# Fitting a minibinder to a bacterial dehydrogenase

A histidine stands out on the helical surface of this bacterial dehydrogenase, with nonpolar side chains and acidic residues as its neighbours. An 81-residue minibinder is modelled against this site. Every effect on binding described here, like every structure, is computed rather than measured.

Target sequence: MGLKDFLQSRRDDAELGRGLWRRAHDRFIRGIDRFHQVLERLADTEMIELIVPDANTLADLIPRVRAVAMEAQRIAPSDGMDIPASPEGTFSDLHRALSKAGNAVALCAEALAMARCFGECSVQCHRKITVERRVQSVVEHVENAERLIARARDEKAAQARNENPALQTTSV

Starting binder sequence: MSLEEEIRAARTKEELYAIFNRLASEGKLTPEIKRALIEQFEEVTGLNPLRVRFLLLEMVVRHAKGKPIDLSKFDPPPFRR

In silico complex, binder last:
């Protein structure tokens, strides 16, 4: 492990903690790294080129997942395996959404590794279609996580107003 | 100046892409050179390492087919909101 990796780990500890939000984030990252490993080892360069747009879609989710996990750690810190409580169960739903996103990435790598093309590789190839569908599922899980963190943020703000009368001025 | 030093001296994605194309054409894209390119692309663009690794893979495949890459892919994603 080099100096750059050590400094990144220190930033991850500070921003993501060492609990369930960190683990959900890191699982997602490992899944995308696995997808890259599978993709770069394909012998069929036509298939690689067909899948690259899907790979770029996955990579663009990385900062979005990190942002969700950072905000979750900020408003509901985790240092262990327990999900922080909330009246609506929003953090449990959020952790599930992030877990589903990580699982969905693993299924993308599986589809890339295991699905068969029958004939010339094209946008209608079974492997391409399967990977594309599974990548869209990842996008949907990340979008759901983003909706849930926004809801959690609103719930936290409302709770703070109820517990502190000085904060009961009109807000937008 | 070594190839790695030339890569580290590049300050824009355009300079790095030109270096990439030359080295690819000369058959000099060793794993060490690819890593140097990835690191410098990260430094210049601010993109995360996995994004850059996917883009480098795309560059390699497209170069073999004589097709350029759209360098705007190295721009950061637009703001959400």
């Amino acid at each position: 492990m080099g100096l750059k990796d050590f400094l990144q780990s220190r930033r991850d500890d500070a921003e993501l903690g060492r609990g369930l939000w960190r683990r959900a984030h890191d699982r997602f990252i490992r899944g995308i790294d696995r997808f890259h490993q599978v993709l770069e080892r394909l012998a069929d360069t036509e298939m690689i080129e067909l899948i690259v747009p899907d790979a770029n879609t996955l990579a663009d989710l990385i900062p979005r997942v990190r942002a969700v996990a950072m905000e979750a750690q900020r408003i509901a810190p985790s240092d262990g395996m327990d999900i922080p409580a909330s009246p609506e169960g929003t953090f449990s739903d959020l952790h599930r959404a992030l877990s589903k996103a990580g699982n969905a990435v693993a299924l993308c790598a599986e589809a890339l590794a295991m699905a068969r093309c029958f004939g010339e590789c094209s946008v209608q190839c079974h492997r391409k279609i399967t990977v594309e569908r599974r990548v869209q599922s990842v996008v949907e899980h990340v979008e759901n996580a983003e909706r849930l963190i926004a809801r959690a943020r609103d719930e936290k703000a409302a709770q703070a107003r109820n517990e502190n009368p000085a904060l009961q001025t009109t807000s937008v | 100046m070594s190839l790695e030093e030339e890569i580290r001296a590049a300050r824009t994605k355009e300079e790095l892409y030109a270096i990439f194309n030359r080295l690819a054409s000369e058959g000099k894209l060793t794993p060490e050179i690819k890593r140097a390119l990835i690191e410098q692309f990260e430094e210049v663009t601010g993109l995360n390492p996995l994004r850059v690794r996917f883009l480098l893979l795309e560059m390699v495949v497209r170069h073999a087919k004589g097709k350029p890459i759209d360098l705007s892919k190295f721009d950061p994603p637009p703001f959400r909101r």

The binder meets the site mainly through helix 4. Its Leu50, Phe54, Leu57 and Val61 lie along a strip that includes the target's Ile32, His36, Leu39 and Ile48. Alongside them, binder Arg51, Arg53, Arg62 and Lys65 pair with acidic target residues.

## 1. Ile69 to Gly and Lys73 to Ala

What happens when two binder loop residues shrink, Ile69 to Gly and Lys73 to Ala?

Predicted affinity rises, and both substitutions are carried forward. Neither position touches the target steadily before or after, so the contacts do not explain the gain.

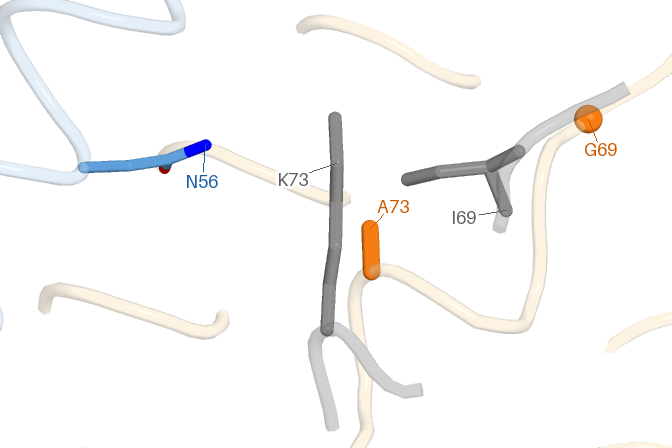
Binder Ile69 to Gly and Lys73 to Ala, with old side chains in gray, new ones in orange and target Asn56 in blue. Only one of the repeated predictions is pictured each time, with dashes for its possible hydrogen bonds; some don't hold up in repeat predictions, and the text doesn't count them.

## 2. Glu58 to Asp and Lys67 to Tyr

How does the binder fare with Glu58 to Asp in helix 4 and Lys67 to Tyr in the following loop?

Computed binding goes down sharply, and the pair is dropped. Glu58 rests against target Val52, while Lys67 forms a salt bridge with target Glu49. The variant cannot be placed reliably on the target. Losing a positive charge beside an acidic patch may contribute, but the two effects are not separated here.

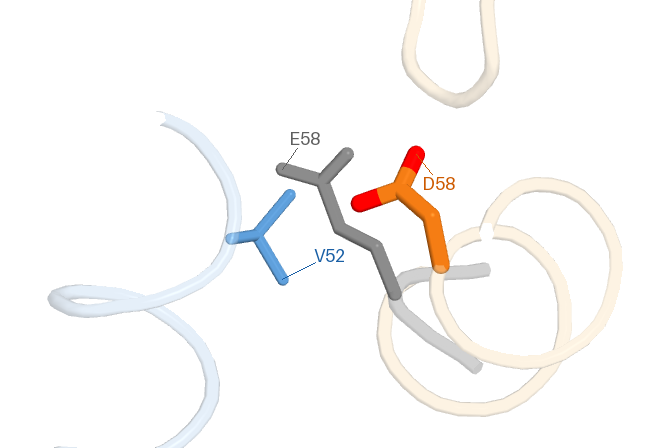
Binder Glu58 to Asp, with target Val52.

## 3. Glu39 to Asp and Arg51 to Lys

What comes of Glu39 to Asp in binder helix 3, together with Arg51 to Lys in helix 4?

The variant scores about level with the best design so far and is not kept. Asp39 forms a salt bridge with target Lys4, which Glu39 only grazes. Lys51 retains arginine's salt bridge to target Asp60 and its contact with Ala59, but no longer lies against Asn56. The gains and losses may be small, or may cancel.

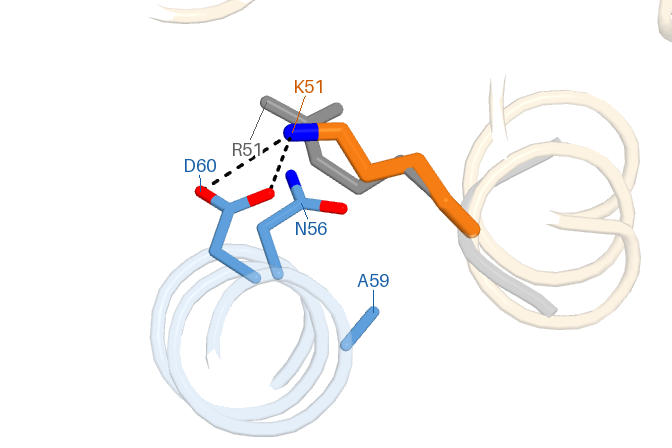
Binder Arg51 to Lys, with target Asn56, Ala59 and Asp60.

## 4. Arg51 to Ile and Val61 to Ser

What do Arg51 to Ile and Val61 to Ser, both in binder helix 4, do together?

They are predicted to weaken binding greatly and are set aside. No dependable complex emerges. Isoleucine cannot replace arginine's salt bridge with target Asp60, and serine offers less nonpolar surface where valine meets target Thr45, Ile48 and Glu49. Either loss could be responsible.

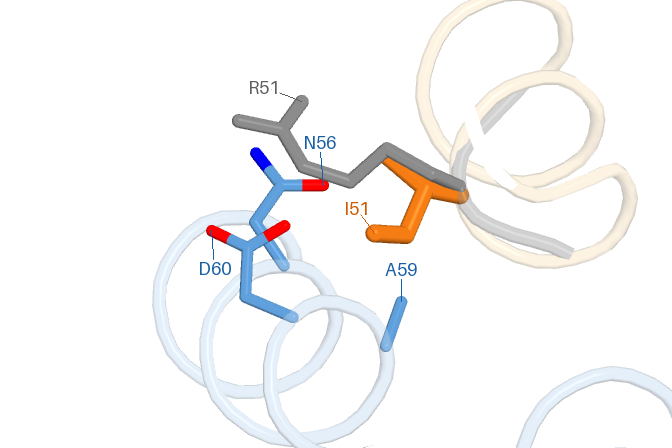
Binder Arg51 to Ile, overlaid on the earlier design's pose, with target Asn56, Ala59 and Asp60.

## 5. Phe54 to Leu

How does Phe54 to Leu, alone in binder helix 4, affect the design?

Predicted affinity falls steeply, so phenylalanine stays. Its ring nestles among target Ile32, Phe35, His36, Leu39, Ala55 and Ala59, whereas the binder's position becomes uncertain with leucine. Since leucine is also nonpolar, this pocket seems to depend on the size and flat shape of the ring.

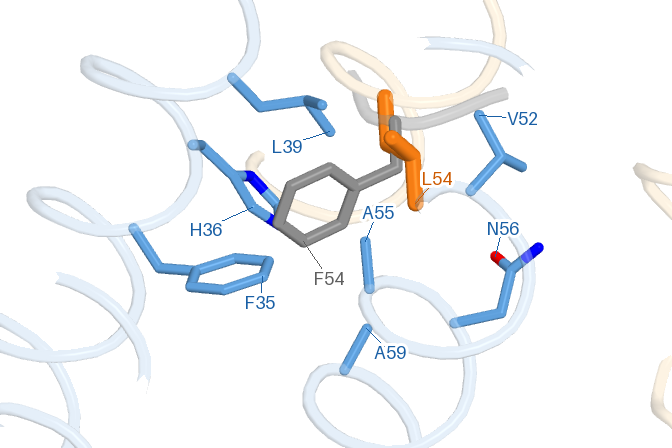
Binder Phe54 to Leu, with target residues including Phe35, His36, Leu39 and Ala55.

## 6. Arg51 to Asn and Leu57 to Phe

What follows from Arg51 to Asn and Leu57 to Phe in the same binder helix?

The variant scores far below the best design so far and is discarded. Its contacts cannot be assigned with confidence. Asparagine lacks the charge that pairs Arg51 with target Asp60, and phenylalanine might crowd the space that Leu57 fills among target Leu39, Glu40 and Ile48. Neither explanation is tested alone.

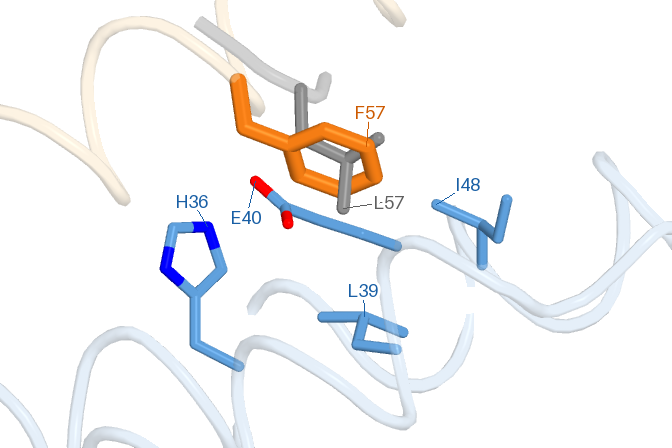
Binder Leu57 to Phe, with target His36, Leu39, Glu40 and Ile48.

## 7. Leu50 to Tyr

What is the effect of Leu50 to Tyr, near the start of binder helix 4?

Computed binding goes up, making this the best design so far. Tyrosine keeps leucine's contacts with target Ile32, Asp33 and Ile62, reaches His36 as well, and forms a hydrogen bond to Asp33. A ring tipped with a hydroxyl probably suits this spot, where nonpolar and charged surfaces meet.

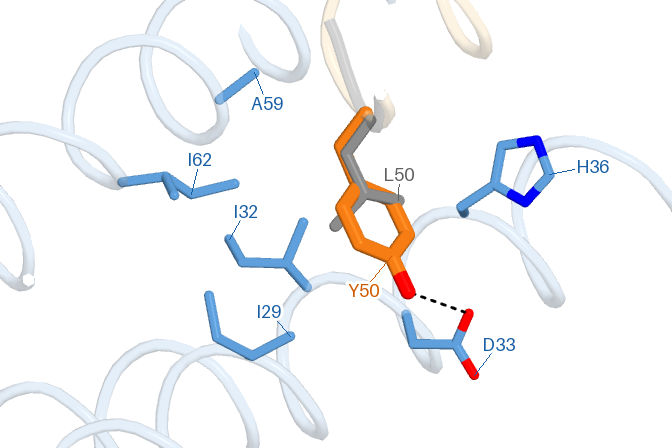
Binder Leu50 to Tyr, with target residues including Ile32, Asp33, His36 and Ile62.

## 8. Glu58 to Asp

What does the binder's Glu58 to Asp do on its own?

Predicted affinity is essentially unchanged, and glutamate is retained. Aspartate still touches target Val52 and avoids the close approach to the like charge of target Glu49. Elsewhere, binder Lys65 gains a hydrogen bond to target Thr45, while the salt bridges from binder Glu42 to target Lys4 and binder Arg62 to target Glu49 disappear. This points to Lys67 to Tyr as the likelier problem in variant 2, although position 50 has changed since then.

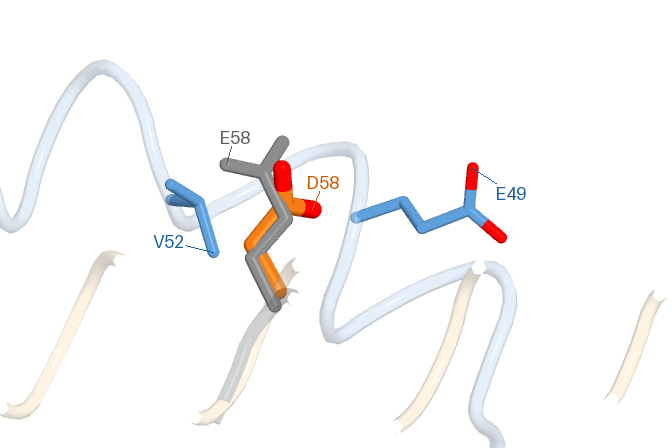
Binder Glu58 to Asp, with target Glu49 and Val52.

## 9. Leu3 to Pro

How does the design respond to Leu3 to Pro in binder helix 1?

Computed binding holds about steady, and the substitution is not adopted. Neither residue makes lasting contact with the target. Proline can disrupt a helix, but it is often tolerated in the first turn, which may apply here.

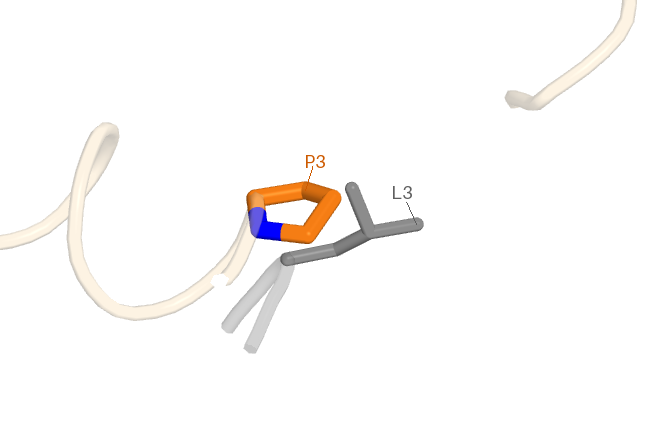
Binder Leu3 to Pro, with no target residue close enough to be drawn.

## 10. Arg53 to Ile and Leu55 to Pro

What results from Arg53 to Ile and Leu55 to Pro within binder helix 4?

The pair is predicted to strengthen binding, and both are carried forward. Ile53 stays against target His36 but gives up arginine's salt bridge with Asp33. Pro55 settles against target Asn56, which leucine only brushes. Binder Arg62 also gains packing against target Glu49, while binder Arg51 loses a hydrogen bond to target Asn56. Closer packing may outweigh the lost polar contacts and proline's usual cost in a helix, though neither substitution can be credited alone.

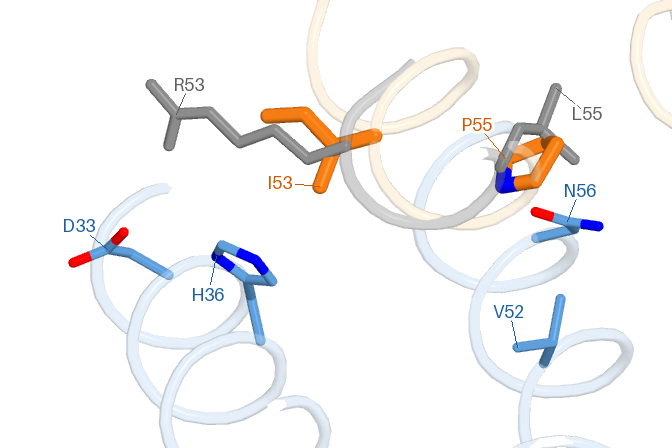
Binder Arg53 to Ile and Leu55 to Pro, with target Asp33, His36, Val52 and Asn56.

## 11. Arg51 to Trp and Ile53 to Trp

How does binder helix 4 fare with Arg51 to Trp and Ile53 to Trp?

The combination is computed to be strongly unfavorable and is not kept. Arg51 lies against target Asn56 and Ala59 and pairs with Asp60, while Ile53 touches target His36. The tryptophans leave no trustworthy bound arrangement, perhaps because of their bulk, the lost charge, or both.

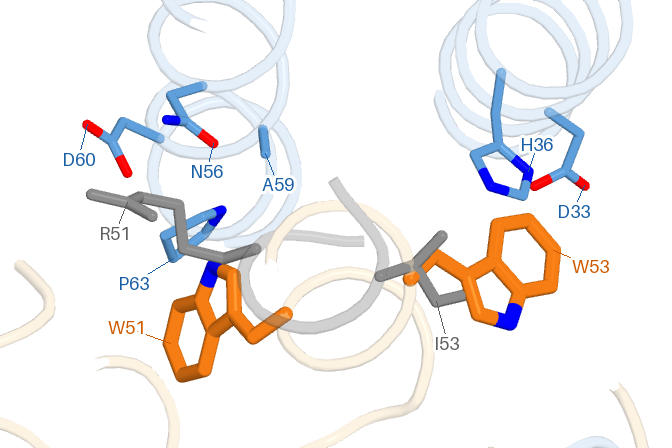
Binder Arg51 to Trp and Ile53 to Trp, with target residues including Asp33, His36, Asn56 and Asp60.

## 12. Phe54 to Ile and Arg62 to Lys

What happens with Phe54 to Ile and, farther along the binder helix, Arg62 to Lys?

Predicted affinity falls a long way, and both are dropped. Ile54 keeps target His36, Leu39 and Ala55 and adds Val52, but loses Ile32 and Ala59. Lys62 touches target Glu49 without arginine's salt bridge. Binder Lys67 also loses its bridge to that residue, although the repulsion from binder Glu58 eases. A poorly filled pocket would agree with variant 5, but the lost charge pairs may matter too.

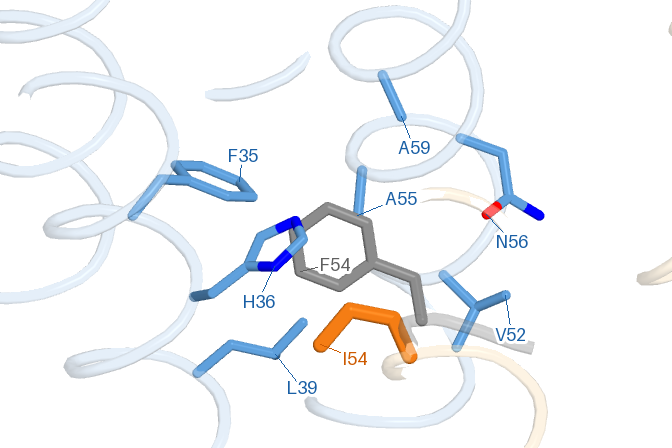
Binder Phe54 to Ile, with target residues including His36, Leu39, Val52 and Ala55.

## 13. Tyr50 to Asn

Where does Tyr50 to Asn, early in binder helix 4, leave the design?

It scores far below the best design so far, so tyrosine remains. Asparagine still touches target Ile32 and Ile62 but loses His36 and Asp33, including the hydrogen bond. It appears too short to span the patch and too polar to suit the isoleucines.

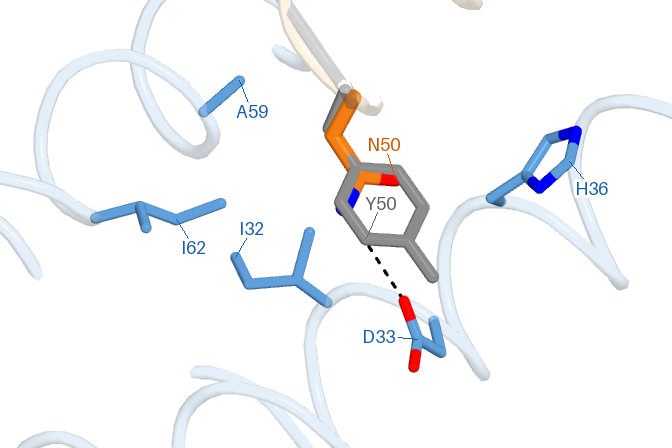
Binder Tyr50 to Asn, with target Ile32, Asp33, His36, Ala59 and Ile62.

## 14. Asn48 to Met and Phe54 to Trp

What comes of Asn48 to Met, in the loop before binder helix 4, combined with Phe54 to Trp?

Computed binding goes down heavily, and neither is retained. The variant has no well-defined placement. Binder Asn48 touches target Ile62 and forms a hydrogen bond to the backbone of Ala59, which methionine is unlikely to reproduce. Tryptophan may also overfill the phenylalanine pocket, but the two effects cannot be told apart.

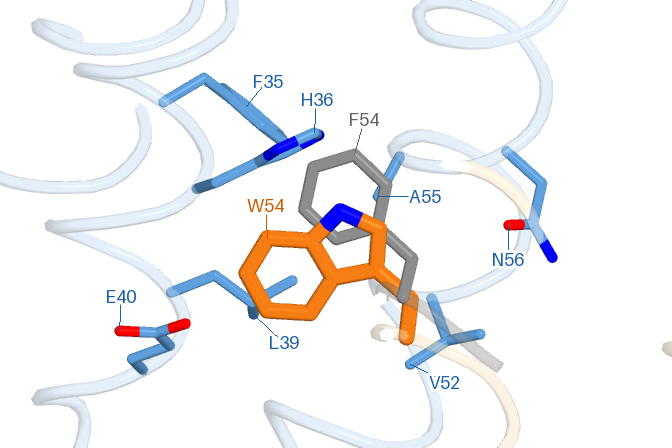
Binder Phe54 to Trp, with target residues including Phe35, His36, Leu39 and Ala55.

## 15. Tyr50 to Ile and Arg51 to Lys

What do the neighbouring binder substitutions Tyr50 to Ile and Arg51 to Lys do?

They are predicted to weaken binding severely and are left behind. How this variant sits on the target is unclear. Lys51 is tolerated in variant 3, so suspicion falls on Ile50, without proof. Isoleucine lacks tyrosine's reach to target His36 and its hydrogen bond to Asp33, and it branches closer to the backbone than the original leucine.

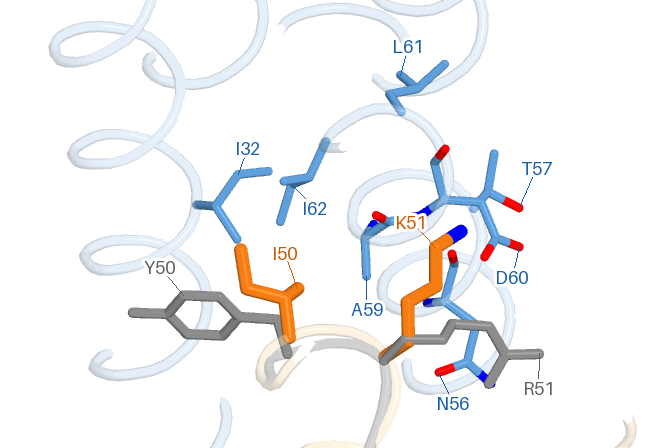
Binder Tyr50 to Ile and Arg51 to Lys, overlaid on the earlier design's pose, with target residues including Ile32, Asn56, Asp60 and Ile62.

## 16. Glu39 to Arg and Pro55 to Asp

How do Glu39 to Arg in binder helix 3 and Pro55 to Asp in helix 4 turn out?

The pair is computed to be highly unfavorable and is discarded. Arg39 loses glutamate's faint contact with target Lys4. Asp55 forms a hydrogen bond to target Asn56 in place of proline's packing, and binder Pro77 loses touch with target Asp60. The lost packing, or another negative charge facing an acidic surface, could be costly, though Arg39 may share the responsibility.

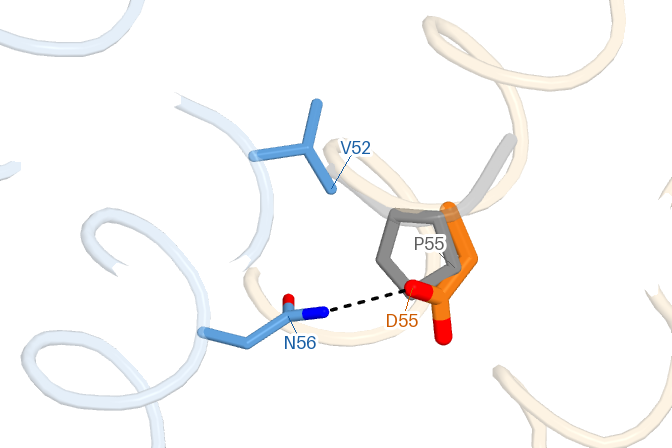
Binder Pro55 to Asp, with target Val52 and Asn56.

## 17. Tyr50 to Ala

What is the effect of Tyr50 to Ala in binder helix 4?

Predicted affinity falls sharply, and tyrosine is kept. The variant yields no reliable complex. A methyl group presumably cannot cover target Ile32, Asp33, His36 and Ile62 as the ring does, and it offers Asp33 no hydrogen bond.

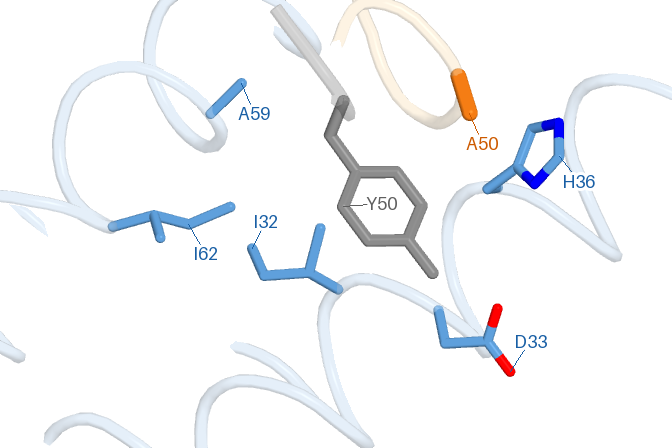
Binder Tyr50 to Ala, overlaid on the earlier design's pose, with target Ile32, Asp33, His36, Ala59 and Ile62.

## What this target wants from a binder

The best design overall is variant 10, whose computed binding is far above that of the start. It carries Leu50 to Tyr, Arg53 to Ile, Leu55 to Pro, Ile69 to Gly and Lys73 to Ala.

Final binder sequence: MSLEEEIRAARTKEELYAIFNRLASEGKLTPEIKRALIEQFEEVTGLNPYRVIFPLLEMVVRHAKGKPGDLSAFDPPPFRR

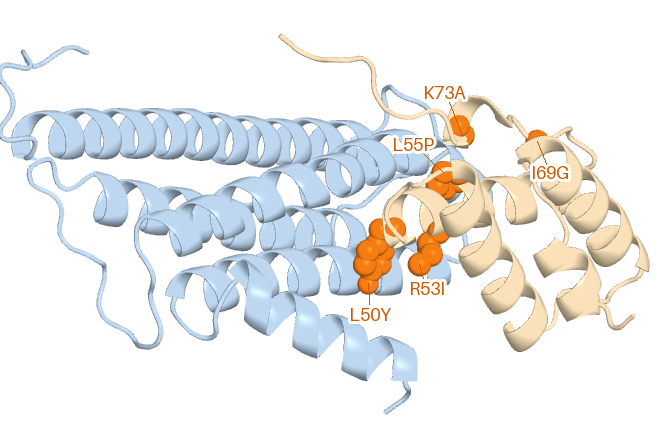
The whole final complex, with the target in pale blue, the binder in pale orange and side chains that differ from the start as orange spheres.

The predictions favor a helix anchored by two aromatic residues beside target His36. At binder position 54 they favor phenylalanine: leucine is very costly alone, as are isoleucine and tryptophan in paired substitutions. At position 50 they favor tyrosine, which covers nonpolar surface and bonds to target Asp33. Leucine serves less well there, and short side chains are best avoided.

Evidence for the other binder positions comes mostly from pairs and is less certain. The predictions favor keeping aliphatic Leu57 and Val61 against the target's Leu39 and Ile48 region, Ile53 together with Pro55, and Asn48 with its hydrogen bond to the target backbone. They also favor positive charge along the acidic border, with arginine or lysine at 51 facing target Asp60, and binder Arg62, Lys65 and Lys67 around target Glu49. Binder position 58 accepts either acidic residue. The changes to avoid are reshaping the Phe54 anchor, shrinking Tyr50 and, more tentatively, removing those positive charges, putting an acid at 55 or adding bulky rings at 51, 53 or 57.